# Redesigning a minibinder against a DUF3806 domain-containing protein

The target was a DUF3806 domain-containing protein from Bacteroidota.

Target sequence: MKELDDLAESVRTKLNLKYDANSVKFIEGFIERNKGSFEKEEYQGLINSLGSFLGKCIIENYGGQWELNENGSVAIAFDKNNKAYPFAKVSKQFENGLADSIYSFYGVIPTVFKLDKKKKPWWKF

Starting binder sequence: MSPKEQIEFLLNILKMIKKPSKKLIKNNAKEAEEIVAEALGGEEAAESALSGPKKELQAAIDASDEVSEEAITKFFERAVKIVEKKQ

A model of the two together, with the target as the first chain:
């Protein structure tokens, strides 16, 4: 899904971010500081933009690929039975706050989906 | 992120929103002021530096149902310049 990759890259450059956990945490801070101040029109556009960015963070650091499900939902598929839903998770944080933290969600993905993290070079202590 | 980069983030994410609400603009302007306060070493210094820009932004908020992107940008860019001069 080239369109989602392009949207994520546009978000990354416009906001001067990196595809990393610190950027996800910074976006979470914005959502939390402004929760209750968003109008309907405001947060749908942000869900699309921030969800694509979050999904690209997952792909770049943990793997998987964009997949459009039959019901119209968009996932990061690690395999047929293991999928993450970044757009839904961003939407839930707008609605529910830190109970649905995108930063916590991002951090637990390797454990929840039993993914291997890249090993750091041991010569860099 | 540097204080400059943090304030630019707030401006740029507001610019991603087609018609940001006055409440959203005010909340992010308050966050920018807090960033300036940390950079200048206190809330009093930030209030002194930002009193003019805050008054202009509030006037723009009061004057229209829809705050112009220019008015929003002006506030945040002046906040950026304040933290840059700290250098």
């Amino acid at each position: 899904m080239k369109e989602l990759d392009d949207l994520a890259e546009s978000v990354r450059t416009k906001l001067n971010l990196k595809y990393d956990a610190n950027s996800v945490k910074f976006i979470e801070g914005f959502i939390e500081r402004n929760k209750g101040s968003f109008e309907k029109e405001e947060y749908q556009g942000l869900i699309n933009s921030l969800g694509s960015f979050l999904g690209k963070c997952i792909i770049e650091n943990y793997g998987g690929q964009w997949e459009l499900n039959e019901n119209g939902s968009v996932a990061i598929a690690f395999d047929k039975n293991n999928k993450a839903y970044p757009f839904a998770k961003v939407s839930k944080q707008f609605e529910n706050g830190l109970a649905d933290s995108i930063y916590s969600f991002y951090g637990v993905i390797p454990t929840v989906f039993k993914l291997d993290k890249k090993k750091k070079p041991w010569w860099k202590f | 992120m540097s204080p400059k980069e943090q304030i630019e983030f707030l401006l740029n994410i507001l610019k991603m929103i087609k018609k940001p609400s006055k409440k959203l603009i005010k909340n992010n302007a308050k966050e920018a002021e807090e960033i300036v306060a940390e950079a200048l070493g206190g809330e009093e210094a930030a209030e002194s530096a930002l009193s003019g820009p805050k008054k202009e932004l509030q006037a723009a908020i009061d004057a229209s149902d829809e705050v112009s992107e220019e008015a929003i940008t002006k506030f945040f860019e002046r906040a950026v310049k304040i933290v840059e001069k700290k250098q």

All structures and binding effects described here were computed, not measured.

## Round 1: Asn28Leu and Glu66Lys

In the starting binder, Asn28 on helix 2 made a hydrogen bond to the target's Asn34, while Glu66 sat in a loop with no lasting target contact. With leucine at 28 and lysine at 66, predicted affinity increased sharply, and this design became the running best.

Leu28 gave up the hydrogen bond and rested against Asn34 instead. On helix 1, the binder's Glu5 gained a hydrogen bond to target Asn16, and its Leu10 and Asn12 settled against target Phe30 and Lys14, respectively. Binder Phe9, Leu24 and Glu31 each lost some packing. A nonpolar side chain may suit position 28 because the target's Phe30 ring lies nearby, though the two replacements were not tested separately.

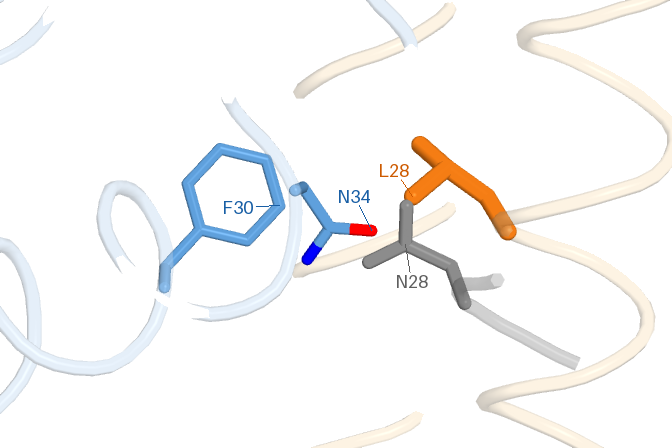
Asn28Leu near target Phe30 and Asn34, with the old side chain in gray, the new one in orange and target residues in blue. The close-ups each come from a single predicted structure, whose polar contacts are dashed; the description keeps to bonds found in a majority of the models.

## Round 2: Glu8Leu and Phe75Tyr

Neither Glu8 on the binder's helix 1 nor Phe75 on helix 4 was in steady contact with the target. Replacing them with leucine and tyrosine left predicted affinity about the same, and the running best stayed in place. The new side chains found no partner either, so the added hydrophobic surface at position 8 probably went unused.

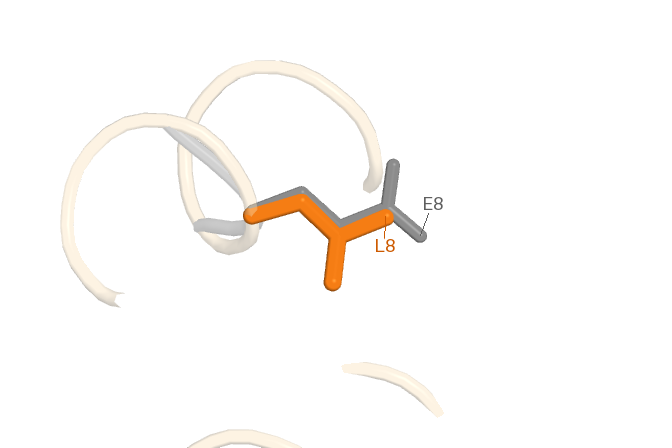
Glu8Leu, with no target residue close enough to draw.

## Round 3: Asn12Gln and Leu24Arg

The binder's Asn12, on helix 1, lay against target Lys14 and hydrogen-bonded to its backbone. Leu24, on helix 2, touched the target's Ser37, Phe38 and Glu42. The design with glutamine and arginine in their places was predicted to bind worse and was set aside.

Arg24 formed a salt bridge with Glu42 and hydrogen bonds to Ser37, while Gln12 touched target Lys14 and Leu15 but lacked the backbone bond. The binder's Lys23 also lost its hydrogen bond to the backbone of target Gly36. Polar groups must shed water to pair up, so the arginine's new bonds may have been worth too little to cover these losses.

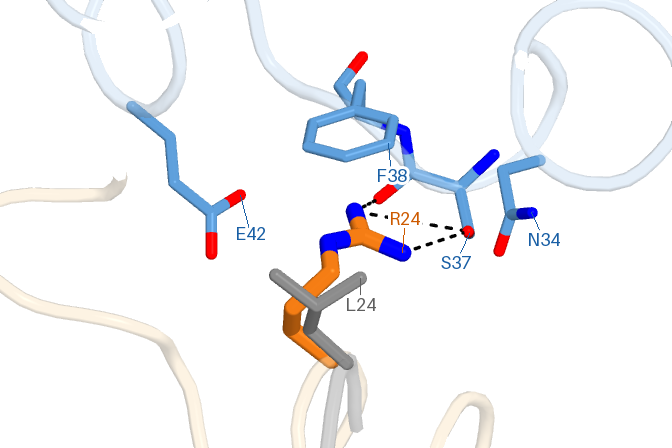
Leu24Arg with target Asn34, Ser37, Phe38 and Glu42.

## Round 4: Met1Arg and Glu31Asp

Met1, at the binder's N-terminus, leaned on target Phe26. Glu31, on helix 2, made a salt bridge with target Arg33 and a hydrogen bond to Asn34. With arginine at 1 and aspartate at 31, predicted affinity decreased steeply, so neither was kept.

Asp31 retained both polar interactions, and Arg1 still touched Phe26 while bonding to the backbone of target Asn16. However, binder Glu5 lost its bond to Asn16, and binder Met16 lost contact with target Val11 and Leu46. A charge may be a poor neighbor for Phe26, or the shorter aspartate may have pulled the binder out of position.

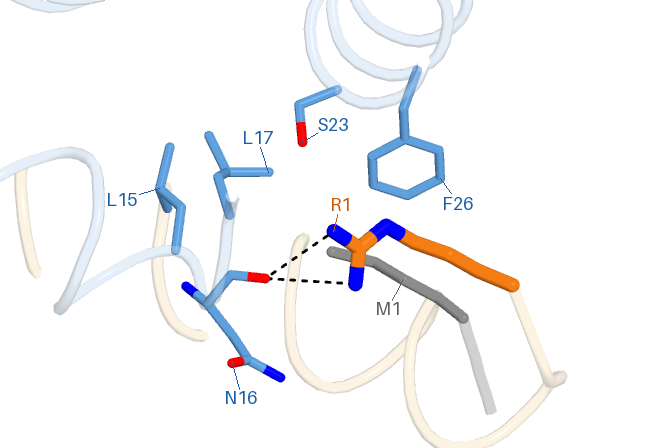
Met1Arg with target Leu15, Asn16, Leu17, Ser23 and Phe26.

## Round 5: Glu5Arg and Pro20Asp

On the binder's helix 1, Glu5 hydrogen-bonded to target Asn16. Pro20, in the loop leading to helix 2, only grazed target Glu42. Changing them to arginine and aspartate gave a design predicted to bind far worse, and the running best stood.

Arg5 merely brushed Asn16, as Asp20 did Glu42. The backbone of binder Ser21 lost its hydrogen bond to Glu42, and binder Met16 and Leu24 each lost some packing. Removing proline may have loosened the loop, and aspartate could have repelled Glu42, but the missing bond at position 5 could also have mattered.

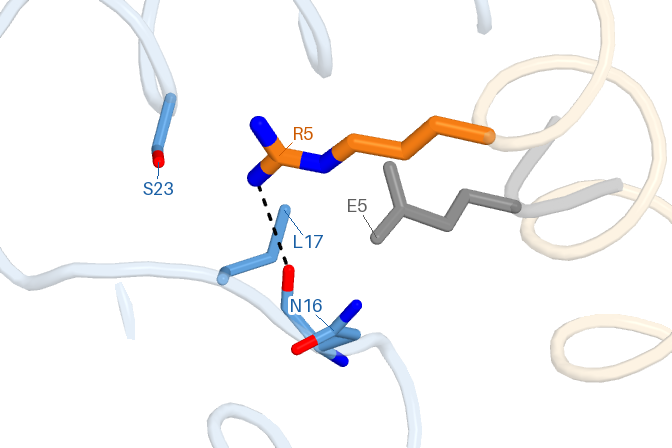
Glu5Arg beside target Asn16, Leu17 and Ser23.

## Round 6: Asn27Gln and Glu56Ala

The binder's Asn27, on helix 2, touched target Ser37 and hydrogen-bonded to it, whereas Glu56 on helix 3 had no regular target partner. With glutamine at 27 and alanine at 56, the binder was predicted to bind better, and it became the new running best.

Gln27 stayed against Ser37 but now bonded to target Asn34. Binder Gln6 also came to rest on target Phe26, and binder Glu31 on target Arg33. Glutamine's extra methylene plausibly supplied the reach to Asn34, although a contribution from Ala56, a good helix former, could not be excluded.

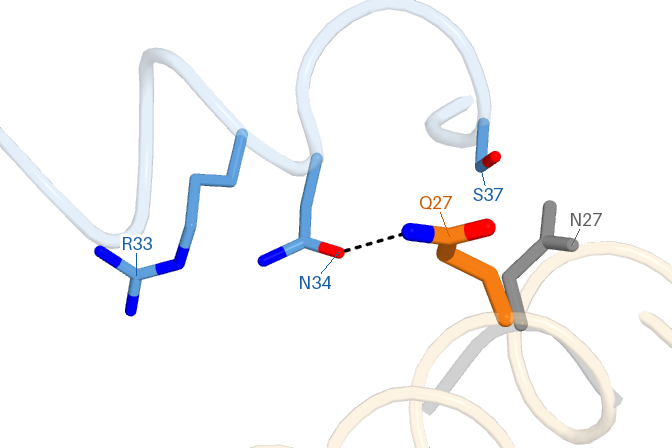
Asn27Gln with target Arg33, Asn34 and Ser37.

## Round 7: Pro53Ala and Lys81Glu

Pro53 on the binder's helix 3 and Lys81 on helix 4 made no persistent target contacts. The variant carrying alanine and glutamate was predicted to bind about as well as the running best and was not adopted. Both positions stayed off the interface, which probably explains why even a charge reversal mattered little.

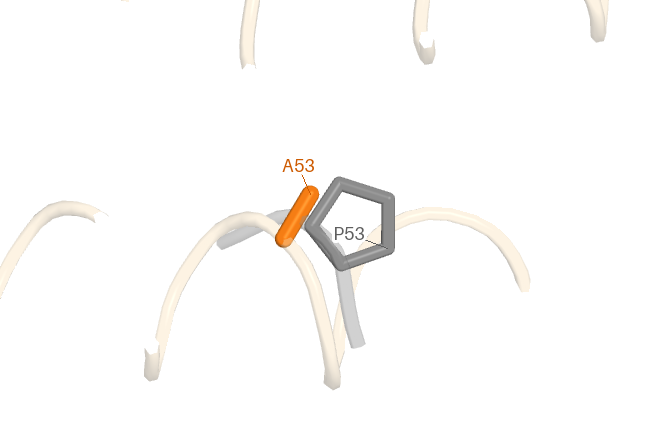
Pro53Ala, with no target residue within drawing distance.

## Round 8: Asp65Glu and Lys81Glu

Lys81Glu returned, this time with glutamate replacing the binder's loop residue Asp65. Neither original residue had a stable hold on the target. Predicted affinity decreased, and the pair was dropped.

The glutamates did not engage the target either, yet binder Met1 lost contact with target Asn16, and binder Met16 with target Lys14. The previous round made Asp65Glu the likelier cause, but the contacts did not reveal how it would act.

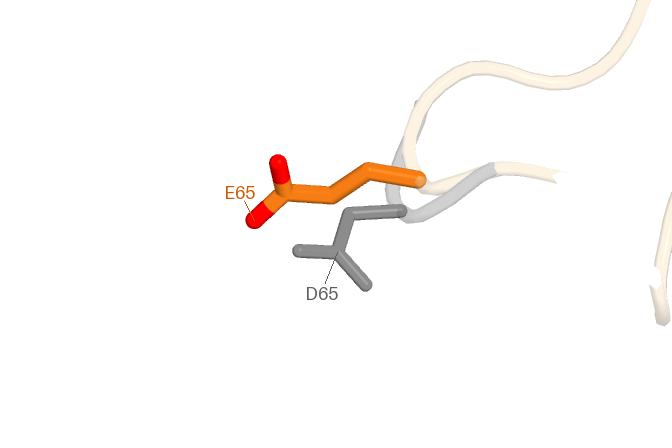
Asp65Glu, with no target residue near enough to show.

## Round 9: Glu8Tyr and Leu28Tyr

In the running best, binder Glu8 now hydrogen-bonded to target Asn16, and binder Leu28 nestled against target Phe30 and Asn34. When both became tyrosine, the design was predicted to bind far worse and was discarded.

The binder could no longer be placed reliably on the target, so there were no new contacts to interpret. A tyrosine ring may have been too bulky for the space leucine filled, though the change at position 8 might have contributed.

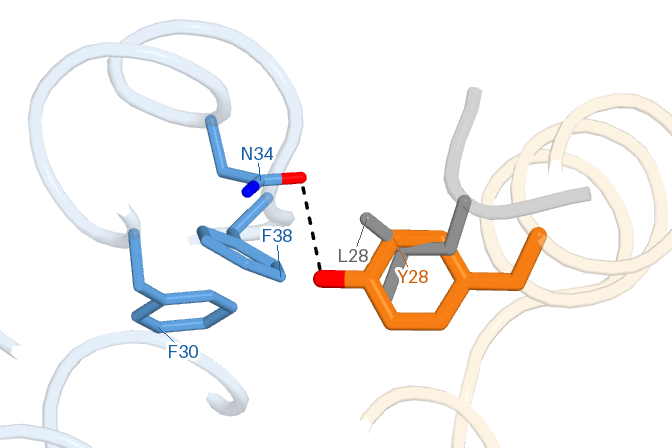
Leu28Tyr with target Phe30, Asn34 and Phe38.

## Round 10: Ser51Asp and Ser64Lys

The binder's Ser51 on helix 3 and Ser64 in a loop, both without steady target contacts, became aspartate and lysine. Predicted affinity was essentially unchanged, and the running best was retained. Binder Glu31 picked up packing against target Asn34, but the added charges found no target partners, presumably because they lay too far away.

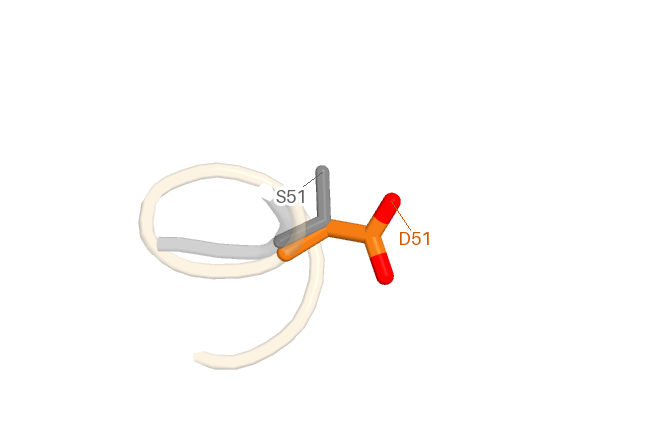
Ser51Asp, with no target residue close enough to appear.

## Round 11: Pro53Ala and Phe75Tyr

This round combined earlier replacements at binder Pro53 and Phe75, both outside the interface. Predicted binding held about level, and neither was carried forward. Ala53 and Tyr75 formed no lasting target contacts, consistent with their previous appearances.

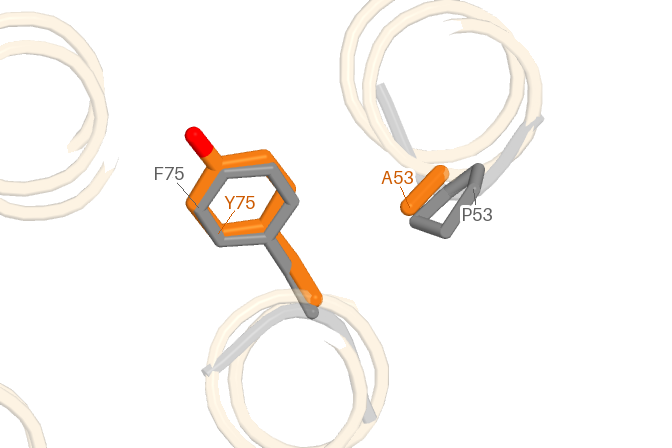
Pro53Ala and Phe75Tyr, with no target residue in drawing range.

## Round 12: Ser48Ala and Ser51Asp

Ser48 and Ser51 sat on the binder's helix 3, neither in regular contact with the target. Alanine and aspartate there made no appreciable difference to predicted affinity, so the running best remained. The new residues stayed out of the interface. Binder Ile17 gained contact with target Phe38, and binder Glu31 with target Asn34, but these shifts seemed too minor to matter.

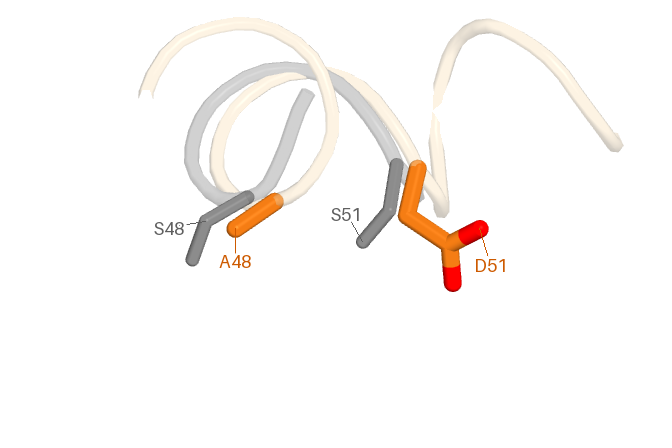
Ser48Ala and Ser51Asp, with no target residue near enough to draw.

## Round 13: Phe75Tyr and Lys81Glu

Both replacements fell on the binder's helix 4, where Phe75 and Lys81 lacked steady target partners. The result was predicted to bind much like the running best and was not kept. Binder Glu31 again leaned on target Asn34, but Tyr75 and Glu81 remained unengaged, suggesting that this helix played little direct part in recognition.

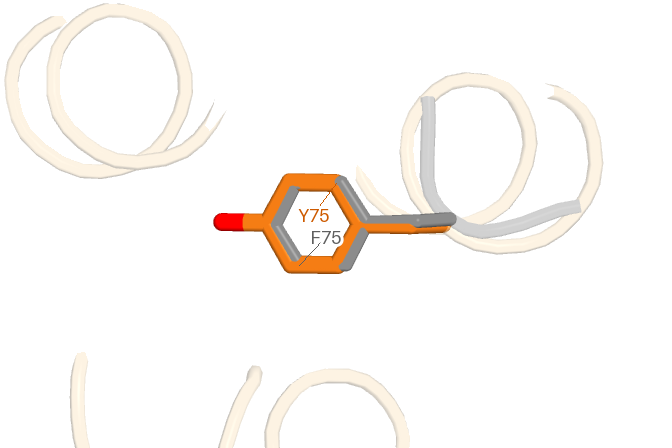
Phe75Tyr, with no target residue close enough to show.

## Round 14: Lys18Pro and Pro53Ala

Lys18 lay in the binder loop between the interface residues Ile17 and Ser21 but, like Pro53, had no sustained target contact itself. With proline at 18 and alanine at 53, predicted affinity hardly moved, and the running best carried on. Neither new residue engaged the target, and the loop apparently accommodated proline's restricted backbone.

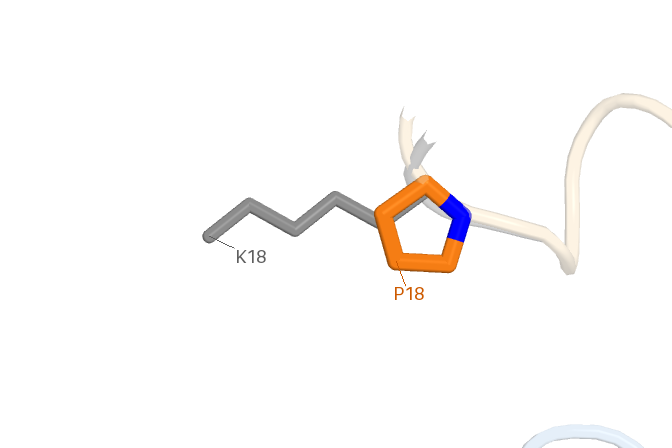
Lys18Pro, with no target residue near enough to be included.

## Round 15: Ser21Thr and Leu28Tyr

The binder's loop residue Ser21 hydrogen-bonded to target Glu42 through both backbone and side chain, while Leu28 lay against target Phe30 and Asn34. Threonine at 21 and tyrosine at 28 brought a large decrease in predicted affinity, and both were rejected.

As in round 9, no trustworthy bound arrangement emerged. The two designs shared Leu28Tyr, which strengthened the suspicion that the ring did not fit. It was never tested alone, however, and threonine's extra methyl group could also have disturbed the loop.

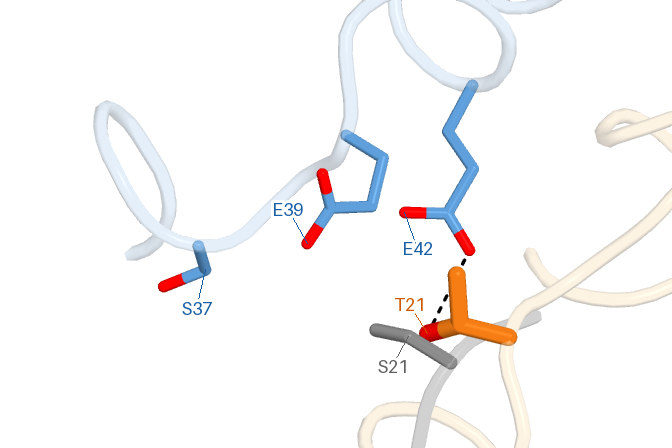
Ser21Thr with target Ser37, Glu39 and Glu42.

## Round 16: Phe9Trp and Met16Val

On the binder's helix 1, Phe9 sat among target Leu15, Leu17, Phe26 and Phe30, and Met16 reached target Lys14, Leu15 and Leu46. The version with tryptophan and valine was predicted to bind much worse and did not displace the running best.

Trp9 added a hydrogen bond to the backbone of Leu15 but lost Leu17. Val16 touched target Ser10, Val11 and Lys14, leaving Leu15 and Leu46 behind. Binder Ile13 also lost Leu46, and binder Gln6 lost Phe26, although binder Lys23 gained a salt bridge with target Glu42. A larger ring combined with a shorter, branched side chain probably spoiled the helix's fit to this hydrophobic surface.

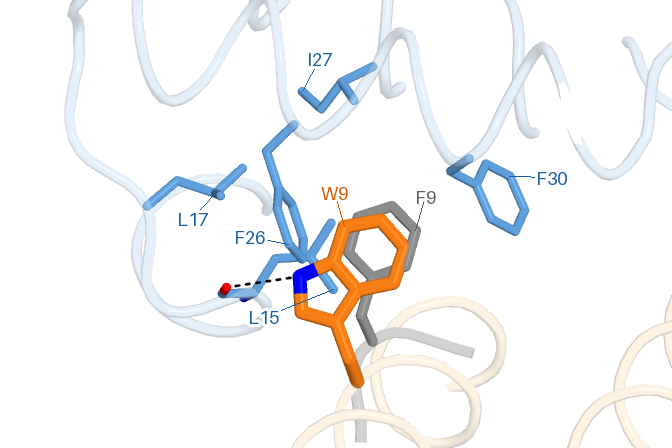
Phe9Trp among target Leu15, Leu17, Phe26, Ile27 and Phe30.

## The final design

The best design overall came from round 6 and carried Asn27Gln, Asn28Leu, Glu56Ala and Glu66Lys. It was predicted to bind far better than the starting binder, with a confidently modelled interface.

Final binder sequence: MSPKEQIEFLLNILKMIKKPSKKLIKQLAKEAEEIVAEALGGEEAAESALSGPKKALQAAIDASDKVSEEAITKFFERAVKIVEKKQ

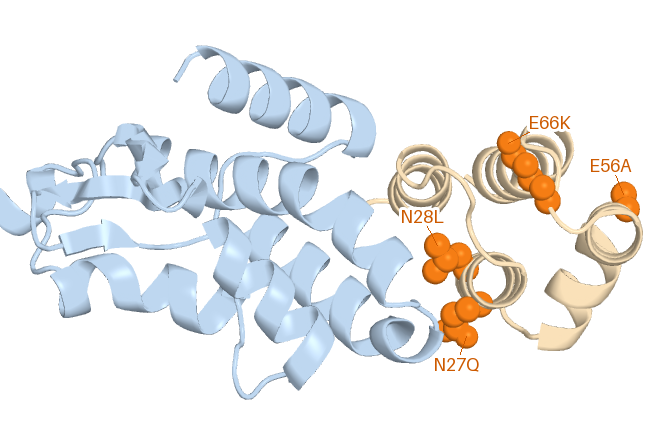
The whole final complex, with the target in pale blue, the binder in pale orange and side chains that differ from the start as orange spheres.

## What this target wants from a binder

The predictions favored a hydrophobic face on binder helix 1 and its flanking loops. Met1, Phe9, Leu10, Ile13, Met16 and Ile17 together covered the target's Leu15, Leu17, Phe26, Phe30 and Leu46. On helix 2, the favored design had medium-sized nonpolar side chains, with Leu24 against target Phe38 and Leu28 against target Phe30 and Asn34.

Around that core, the predictions favored polar residues of suitable reach. Binder Glu8 bonded to target Asn16, Asn12 to the target's Lys14 backbone, Ser21 to target Glu42, and Lys23 to the target's Gly36 backbone. Binder Gln27 and Glu31 both reached target Asn34, and the acidic Glu31 also paired with target Arg33.

Because replacements came in pairs, the warnings apply to pairs too. Predicted affinity decreased most with Leu28Tyr alongside either Glu8Tyr or Ser21Thr, Phe9Trp with Met16Val, Met1Arg with Glu31Asp, and Glu5Arg with Pro20Asp. It also decreased for Asn12Gln with Leu24Arg and, away from the interface, Asp65Glu with Lys81Glu. Changes confined to helices 3 and 4 made little difference. Overall, the predictions favored preserving the hydrophobic fit and existing backbone hydrogen bonds over adding bulk or new salt bridges at their expense.